# Shaping a minibinder against a YbaK-family protein

Our starting design is a helical, 63-residue minibinder that rests mainly on its second and third helices. Its target is a YbaK/aminoacyl-tRNA synthetase-associated domain-containing protein from Burkholderiaceae, possibly just one domain of it. Every structure and binding change here is a computational prediction, not an experimental observation.

Target sequence: MLKLLEKREIPFSCEEHDPVLNMSESGMLTLSVVGARCKNLLLQDKKGHYFLIVTSATKSLDLAGIAEAIGSKRLSFASADTLFALLGIRTGALSPLALVNDEAKSVQLVFDDELGREGCFLFHPLENNASVSLSRSALDTFLRNIDHPASWLPLAARKSD

Starting binder: SIIDEIRSYLSDWGRNAFEDALYYAEDEEDFIAALAQITNLPEEEIKDKAKRLAKEMKERRAQ

Predicted starting complex, target first:
Amino acid sequence: MLKLLEKREIPFSCEEHDPVLNMSESGMLTLSVVGARCKNLLLQDKKGHYFLIVTSATKSLDLAGIAEAIGSKRLSFASADTLFALLGIRTGALSPLALVNDEAKSVQLVFDDELGREGCFLFHPLENNASVSLSRSALDTFLRNIDHPASWLPLAARKSD
Amino acid sequence: SIIDEIRSYLSDWGRNAFEDALYYAEDEEDFIAALAQITNLPEEEIKDKAKRLAKEMKERRAQ
Repeated sequence: MLKLLEKREIPFSCEEHDPVLNMSESGMLTLSVVGARCKNLLLQDKKGHYFLIVTSATKSLDLAGIAEAIGSKRLSFASADTLFALLGIRTGALSPLALVNDEAKSVQLVFDDELGREGCFLFHPLENNASVSLSRSALDTFLRNIDHPASWLPLAARKSD
Repeated sequence: SIIDEIRSYLSDWGRNAFEDALYYAEDEEDFIAALAQITNLPEEEIKDKAKRLAKEMKERRAQ
């Protein structure tokens, strides 16, 4: 992934870190790179449509409300086999960067419109031991380079306890 | 608990996605799918954890 960003002259910052471990403090990674922490879910409907949902890592999603917003009915998590077939990943390092592998353009990319307030975003570069910071313009350049435009929609939040 | 065990493998990014899985996943197959997206665990470990998790969540939802 990082070699691709360099080849395409897409600006980024990268920080390596430990994989997910049992943390003794707040349970949060401390990073020096700047950006909004994103949650990435590959969802599907019963008609075989696929959606990569990208939102804030702190937002509890309302999948029923998201289904309404994208014109679908019921969403479920895409299987591990689907994740590998569409995006070529098995390790759970899902991000919009994985869409480079969606040659068939089978996945609709949906960004939470709320993320539009952020100047930069943090994503895993297909590895769970690193974080990449992309500006909004760098993200848009990447998506244009791979011909994979995003829809920016208001996504419903579930009230968390 | 199995919930705490899984949380220990996750960053703050993965933990929030795991909370969505706890809320929405209906059965073992759904948990397998969710854990495959949010963890870096081998498939055999994911299957074992999803089975234990589905049992735990069925018990909690019955309360």

Along helix 2, the binder's Asp12 pairs with target Arg37, and its Asp20 with target Lys39 and Arg158. Helix 3 lies over target Phe77, Leu42 and Leu83, and the following loop hydrogen-bonds to target Gly92. Each candidate makes edits to the best binder so far, which we call the baseline.

## Helices 2 and 3 and their surroundings

Q: Binder Leu10 has no stable contact, Ala17 rests against target Lys39, and binder Asp20 adds a hydrogen bond with the target's Leu61 backbone to its salt bridges. Could L10V, A17D and D20Q boost affinity?

A: No, they likely reduce binding sharply. The complex cannot be modelled reliably, and we keep the starting design. Removing a charge between two basic residues is a plausible cause, but the edits are not separated.

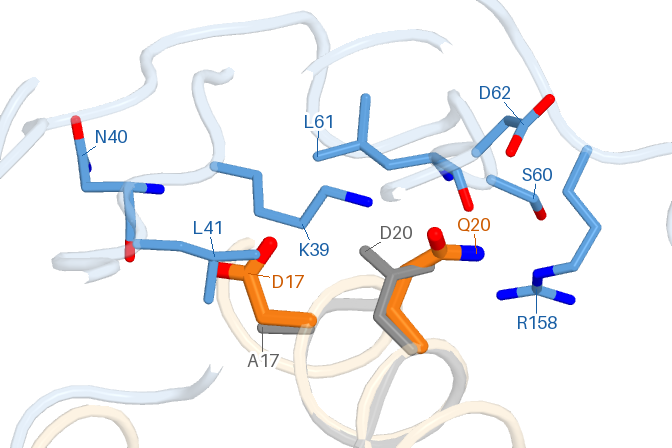
D20Q and A17D, overlaid on the earlier pose, with old side chains gray, new ones orange, and target residues including Lys39, Leu61 and Arg158 blue. Each close-up shows one of several predicted models, with close polar atoms joined by dashes; the text counts only contacts that most of the models share.

Q: In helix 3, Gln37 hydrogen-bonds to the target backbone at Leu42 and Ala78 and touches Leu83. The binder's loop residue Asn40 only grazes target Thr91 and Asn128. What's the verdict on Q37M with N40F?

A: Favorable: stronger predicted binding, and a new baseline. Met37 settles among target leucines 41, 42, 83 and 94, while Phe40 covers a patch including target Val20, Ala93 and His124. Burying more nonpolar surface probably helps, though we cannot divide the credit.

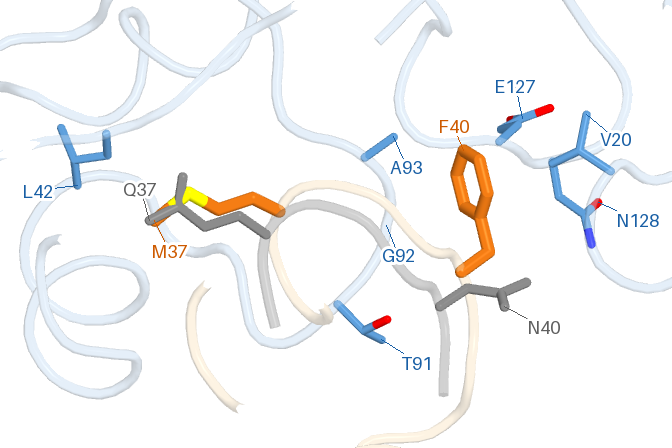
Q37M and N40F with target Val20, Leu42, Ala93 and Asn128.

Q: Glu19 in helix 2 brushes target Arg158, and Glu43 in helix 4 forms a salt bridge with target Arg90. True or false: E19L with E43Q would favor binding.

A: False; the pair is predicted to disfavor binding and is dropped. Neither new side chain makes much contact, and binder Tyr24 loses its hydrogen bonds to the target backbone. Removing acids near arginines may be the cost.

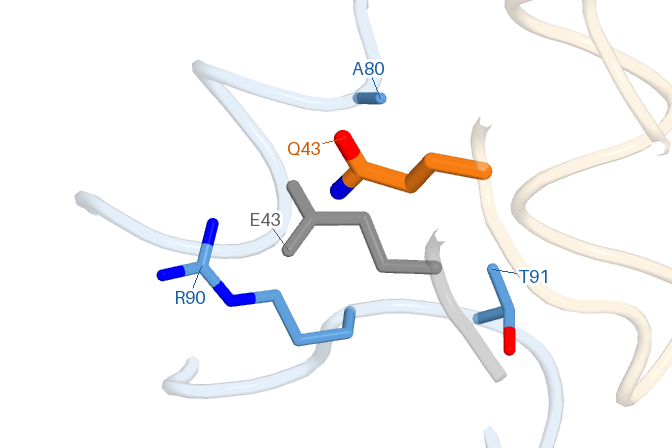
E43Q beside target Ala80, Arg90 and Thr91.

Q: Binder Asp12 meets target Gly27, Met28 and Arg37, while Met37 occupies the target's leucine pocket. Could D12L with M37I tighten binding?

A: No, they likely weaken it, so the baseline stands. Leu12 finds no lasting partner, and Ile37 retains only target Leu94. The lost salt bridge could matter, as could the shorter reach of branched isoleucine.

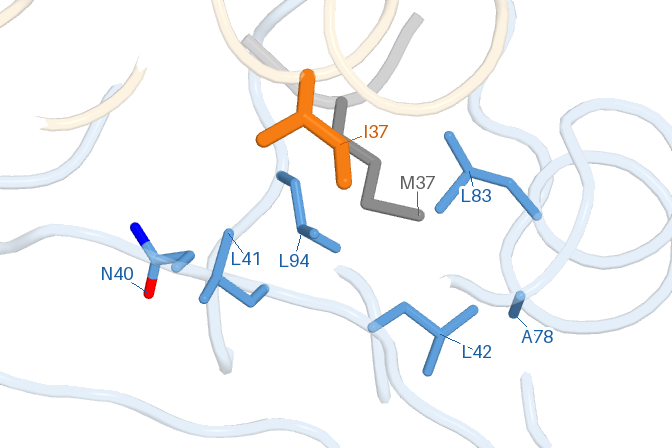
M37I among target Leu41, Leu42, Leu83 and Leu94.

Q: Recall the salt bridges of binder Asp20 and Glu43, and add Thr39, whose loop backbone bonds to target Thr91, Gly92 and Ala93. What's the verdict on D20N, T39K and E43Q?

A: Unfavorable: much weaker predicted binding, and nothing is kept. With no dependable placement, we have no new contacts to read. All three edits make the binder more positive, which may suit this basic surface poorly.

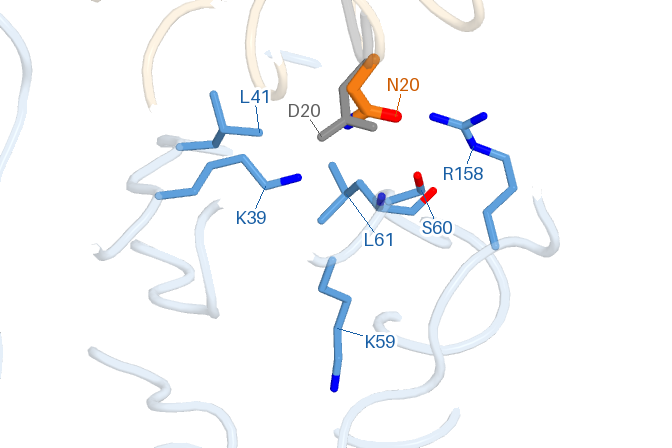
D20N overlaid on the earlier pose, near target Lys39, Leu61 and Arg158.

## The start of helix 2 and the interface loops

Q: Binder Trp13 lies against target Leu29, Arg37 and residues 122–124, and bonds to the Cys38 backbone. Binder Arg15 skims target Ser26 and Gly27, and Thr39 holds the target's Gly92 loop. True or false: W13Y, R15Y and T39S would favor binding.

A: True, by prediction, and all three enter the baseline. Tyr13 keeps much of the packing and hydrogen-bonds to target Ser131. Binder Tyr15 has no persistent contact, and Ser39 still bonds to target Thr91 and Gly92. The Tyr13 hydroxyl is a tempting explanation, but that edit is not isolated.

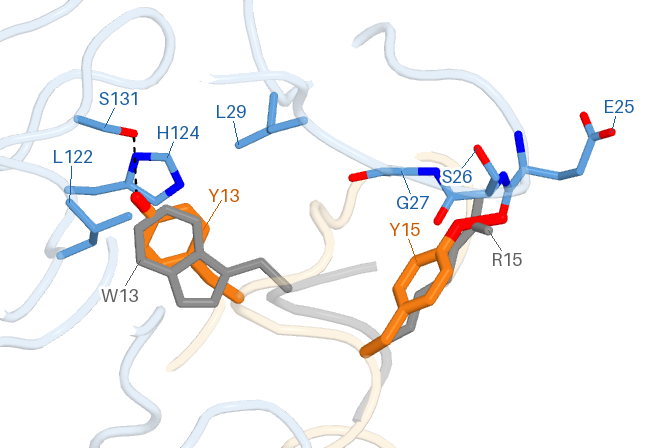
W13Y and R15Y with target Ser26, Leu29, His124 and Ser131.

Q: Asn16 in helix 2 hydrogen-bonds to target Lys39 and Ser60 and touches Thr58. Could N16H raise affinity?

A: No, it likely lowers it, and asparagine stays. His16 leans on target Ala57 and Thr58 without those hydrogen bonds. Presumably the ring cannot place its polar atoms where the small amide does.

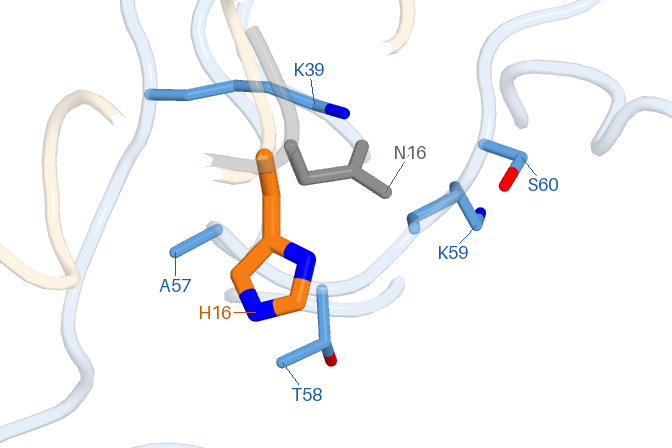
N16H beside target Lys39, Ala57, Thr58 and Ser60.

Q: Tyr9 in helix 1 rests on target Leu21. What's the verdict on Y9R?

A: Indifferent: no real change in predicted binding, so the baseline keeps tyrosine. Arg9 makes no sustained contact, suggesting that the ring contributes little in this setting.

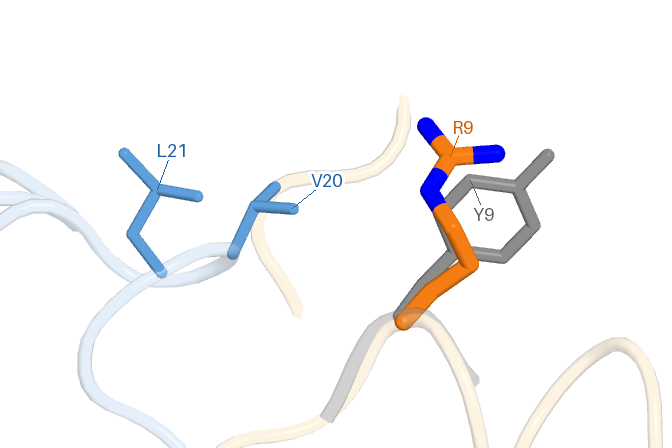
Y9R near target Val20 and Leu21.

Q: Binder Phe40 spans target Val20, Gly92, Ala93, His124 and residues 126–128. True or false: F40L would favor binding.

A: False; it is expected to disfavor binding, and we retain phenylalanine. Leu40 no longer reaches target Val20, Leu126 or Glu127. Both side chains are hydrophobic, so the ring's breadth seems to matter.

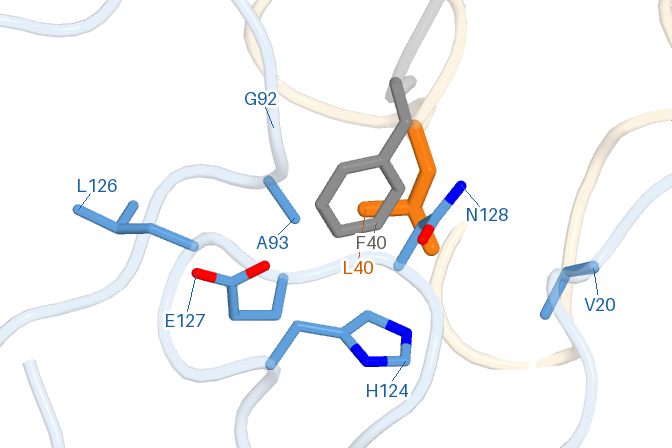
F40L with target Val20, His124, Leu126 and Glu127.

Q: Ser11, in the loop before helix 2, touches target Val20 and Leu29. Could S11P boost affinity?

A: Yes, it likely does, and it joins the baseline. Pro11 sits against target Val20 and Met23, and binder Tyr13 gains a hydrogen bond to target His124. Proline may stiffen the turn while offering nonpolar surface, apparently outweighing the loss of binder Asp12's salt bridge to target Arg37.

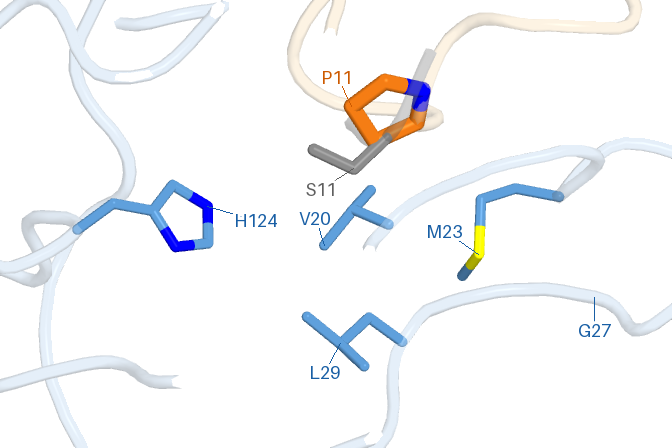
S11P beside target Val20, Met23 and Leu29.

Q: With Pro11 in place, binder Tyr9 now lies against target Asn22. What's the verdict on Y9R here?

A: Unfavorable: weaker predicted binding, so tyrosine remains. Arg9 hydrogen-bonds to the target's Leu21 backbone, seemingly a poor exchange for the ring's packing. The same edit was neutral earlier, so proline may have changed what this position contributes.

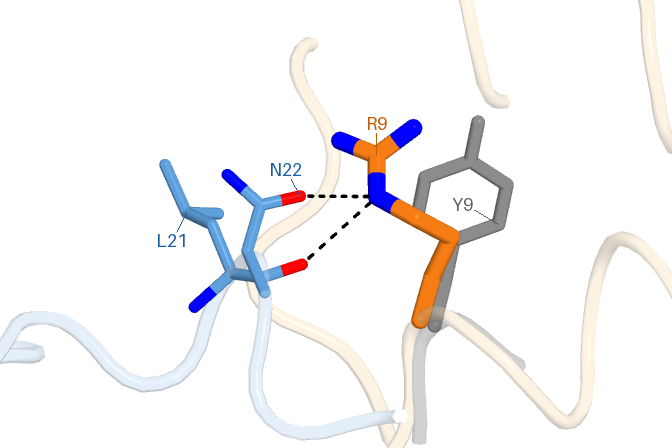
Y9R near target Leu21 and Asn22.

## Around target Phe77 and Arg158

Q: In helix 2, Asp12 now rests on target Met28, and Ala21 scarcely reaches target Phe77. True or false: D12P with A21V would favor binding.

A: False; modelled binding weakens, and neither is kept. Pro12 still meets target Met28 and Val21 engages target Phe77, but binder Asn16 loses its hydrogen bonds. Either edit might nudge the helix out of position.

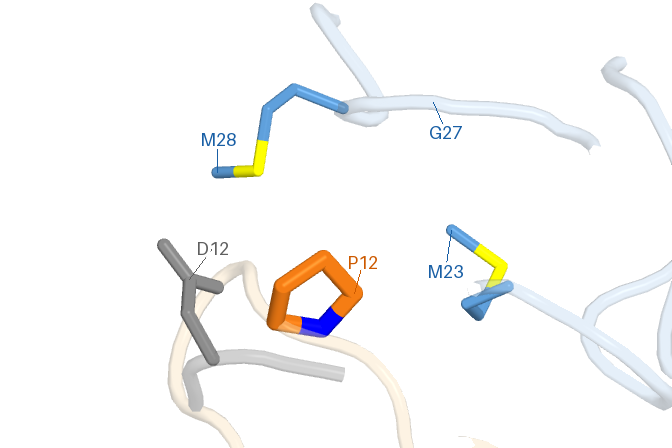
D12P with target Met23, Gly27 and Met28.

Q: Ala33 in helix 3 sits against target Ser79. Could A33L strengthen binding?

A: No, it likely weakens binding greatly, and alanine stays. Leu33 also reaches target Phe77, Ala78 and Leu83, but binder Ala34 leaves target Phe77, and binder Tyr13 loses its bond to target His124. The added bulk may wedge the surfaces apart.

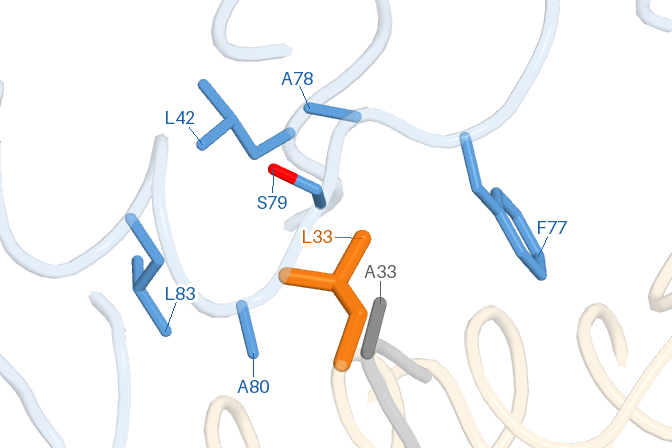
A33L among target Phe77, Ala78, Ser79 and Leu83.

Q: Ser8 in helix 1 grazes target residues 22–24, Tyr23 in helix 2 lies on target Arg158, and Asp30 in helix 3 touches target Phe77. What's the verdict on S8G, Y23E and D30E?

A: Unfavorable: far weaker predicted binding, leaving the baseline unchanged. Glu30 gains a salt bridge to target Arg74 and Glu23 stays on target Arg158, while binder Tyr24 loses target Phe77. These contacts hardly explain so large a drop. Glycine might destabilize helix 1.

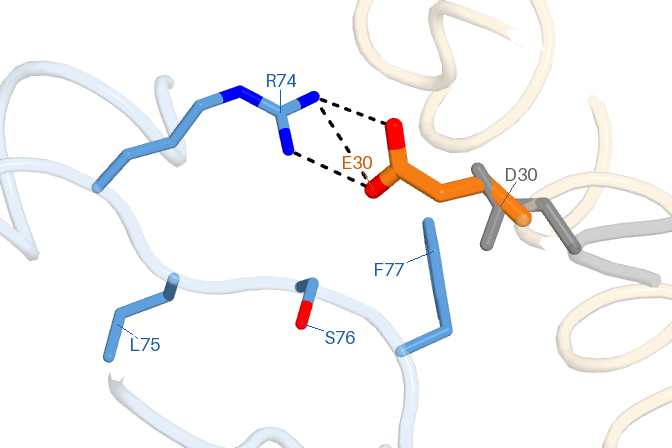
D30E beside target Arg74 and Phe77.

Q: Binder Asp20 bridges target Lys39 and Arg158, Ile38 in helix 3 brushes target Leu41, and Glu43 pairs with target Arg90. True or false: D20E, I38L and E43Q would favor binding.

A: False; predicted binding falls steeply, no trustworthy complex emerges, and the candidate is dropped. Glutamate preserves the charge at position 20, so length may matter too, although the accompanying edits prevent a firm conclusion.

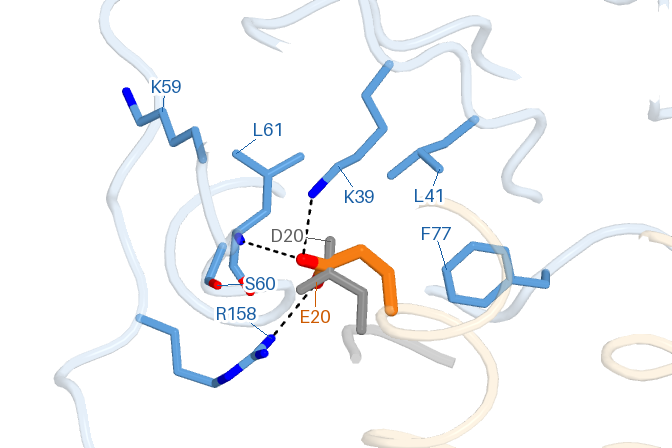
D20E overlaid on the earlier pose, near target Lys39, Leu61 and Arg158.

Q: Binder Asp12 still touches target Met28, and binder Tyr23 target Arg158. Could D12P with Y23E boost affinity?

A: No, binding likely stays level, and the baseline holds. Pro12 has no consistent partner, Glu23 remains against target Arg158, and binder Tyr24 again loses target Phe77. Unless these edits offset each other, their earlier setbacks point toward A21V in one candidate and S8G or D30E in the other.

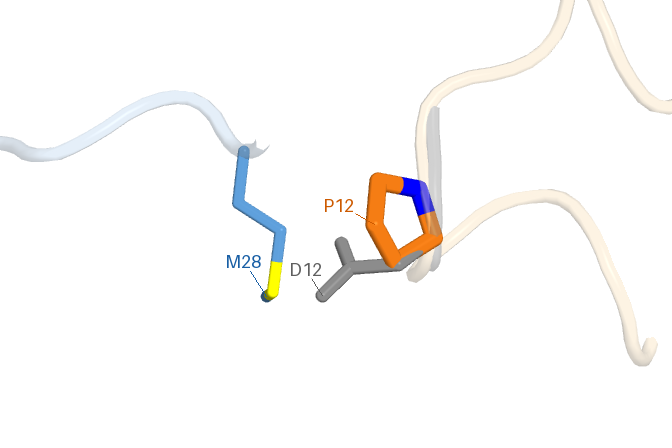
D12P beside target Met28.

## The whole interface

The best design carries S11P, W13Y, R15Y, Q37M, T39S and N40F. Its interface is confidently modelled, and it is predicted to bind far better than the starting design.

Final binder: SIIDEIRSYLPDYGYNAFEDALYYAEDEEDFIAALAMISFLPEEEIKDKAKRLAKEMKERRAQ

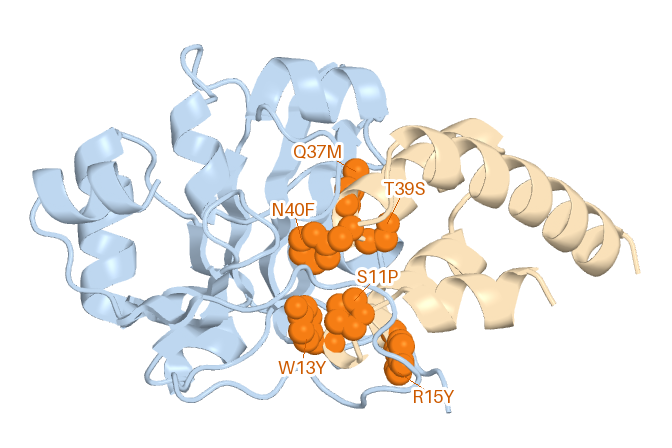
The final complex, with the target pale blue, the binder pale orange, and side chains that differ from the start as orange spheres.

So what does this target want? The predictions favor nonpolar side chains of particular shapes: a broad aromatic at binder position 40, proline at 11 against target Val20 and Met23, and a small residue at 33. With proline in place, they prefer tyrosine to arginine at 9. Flexible methionine at 37 in the leucine pocket and tyrosine at 13 also appear suitable, though their evidence comes from combined edits.

Among polar contacts, the predictions favor a compact amide at binder position 16, bonding to target Lys39 and Ser60. They also support keeping binder Asp20 between target Lys39 and Arg158, and binder Glu43 beside target Arg90, although neither acid is edited alone. Binder positions 12 and 23 seem more tolerant in the final setting.

They discourage bulk at 33, a smaller side chain at 40, histidine at 16, and combinations that strip acids from opposite the target's basic residues. A new contact is no guarantee of better predicted binding, especially when it displaces others.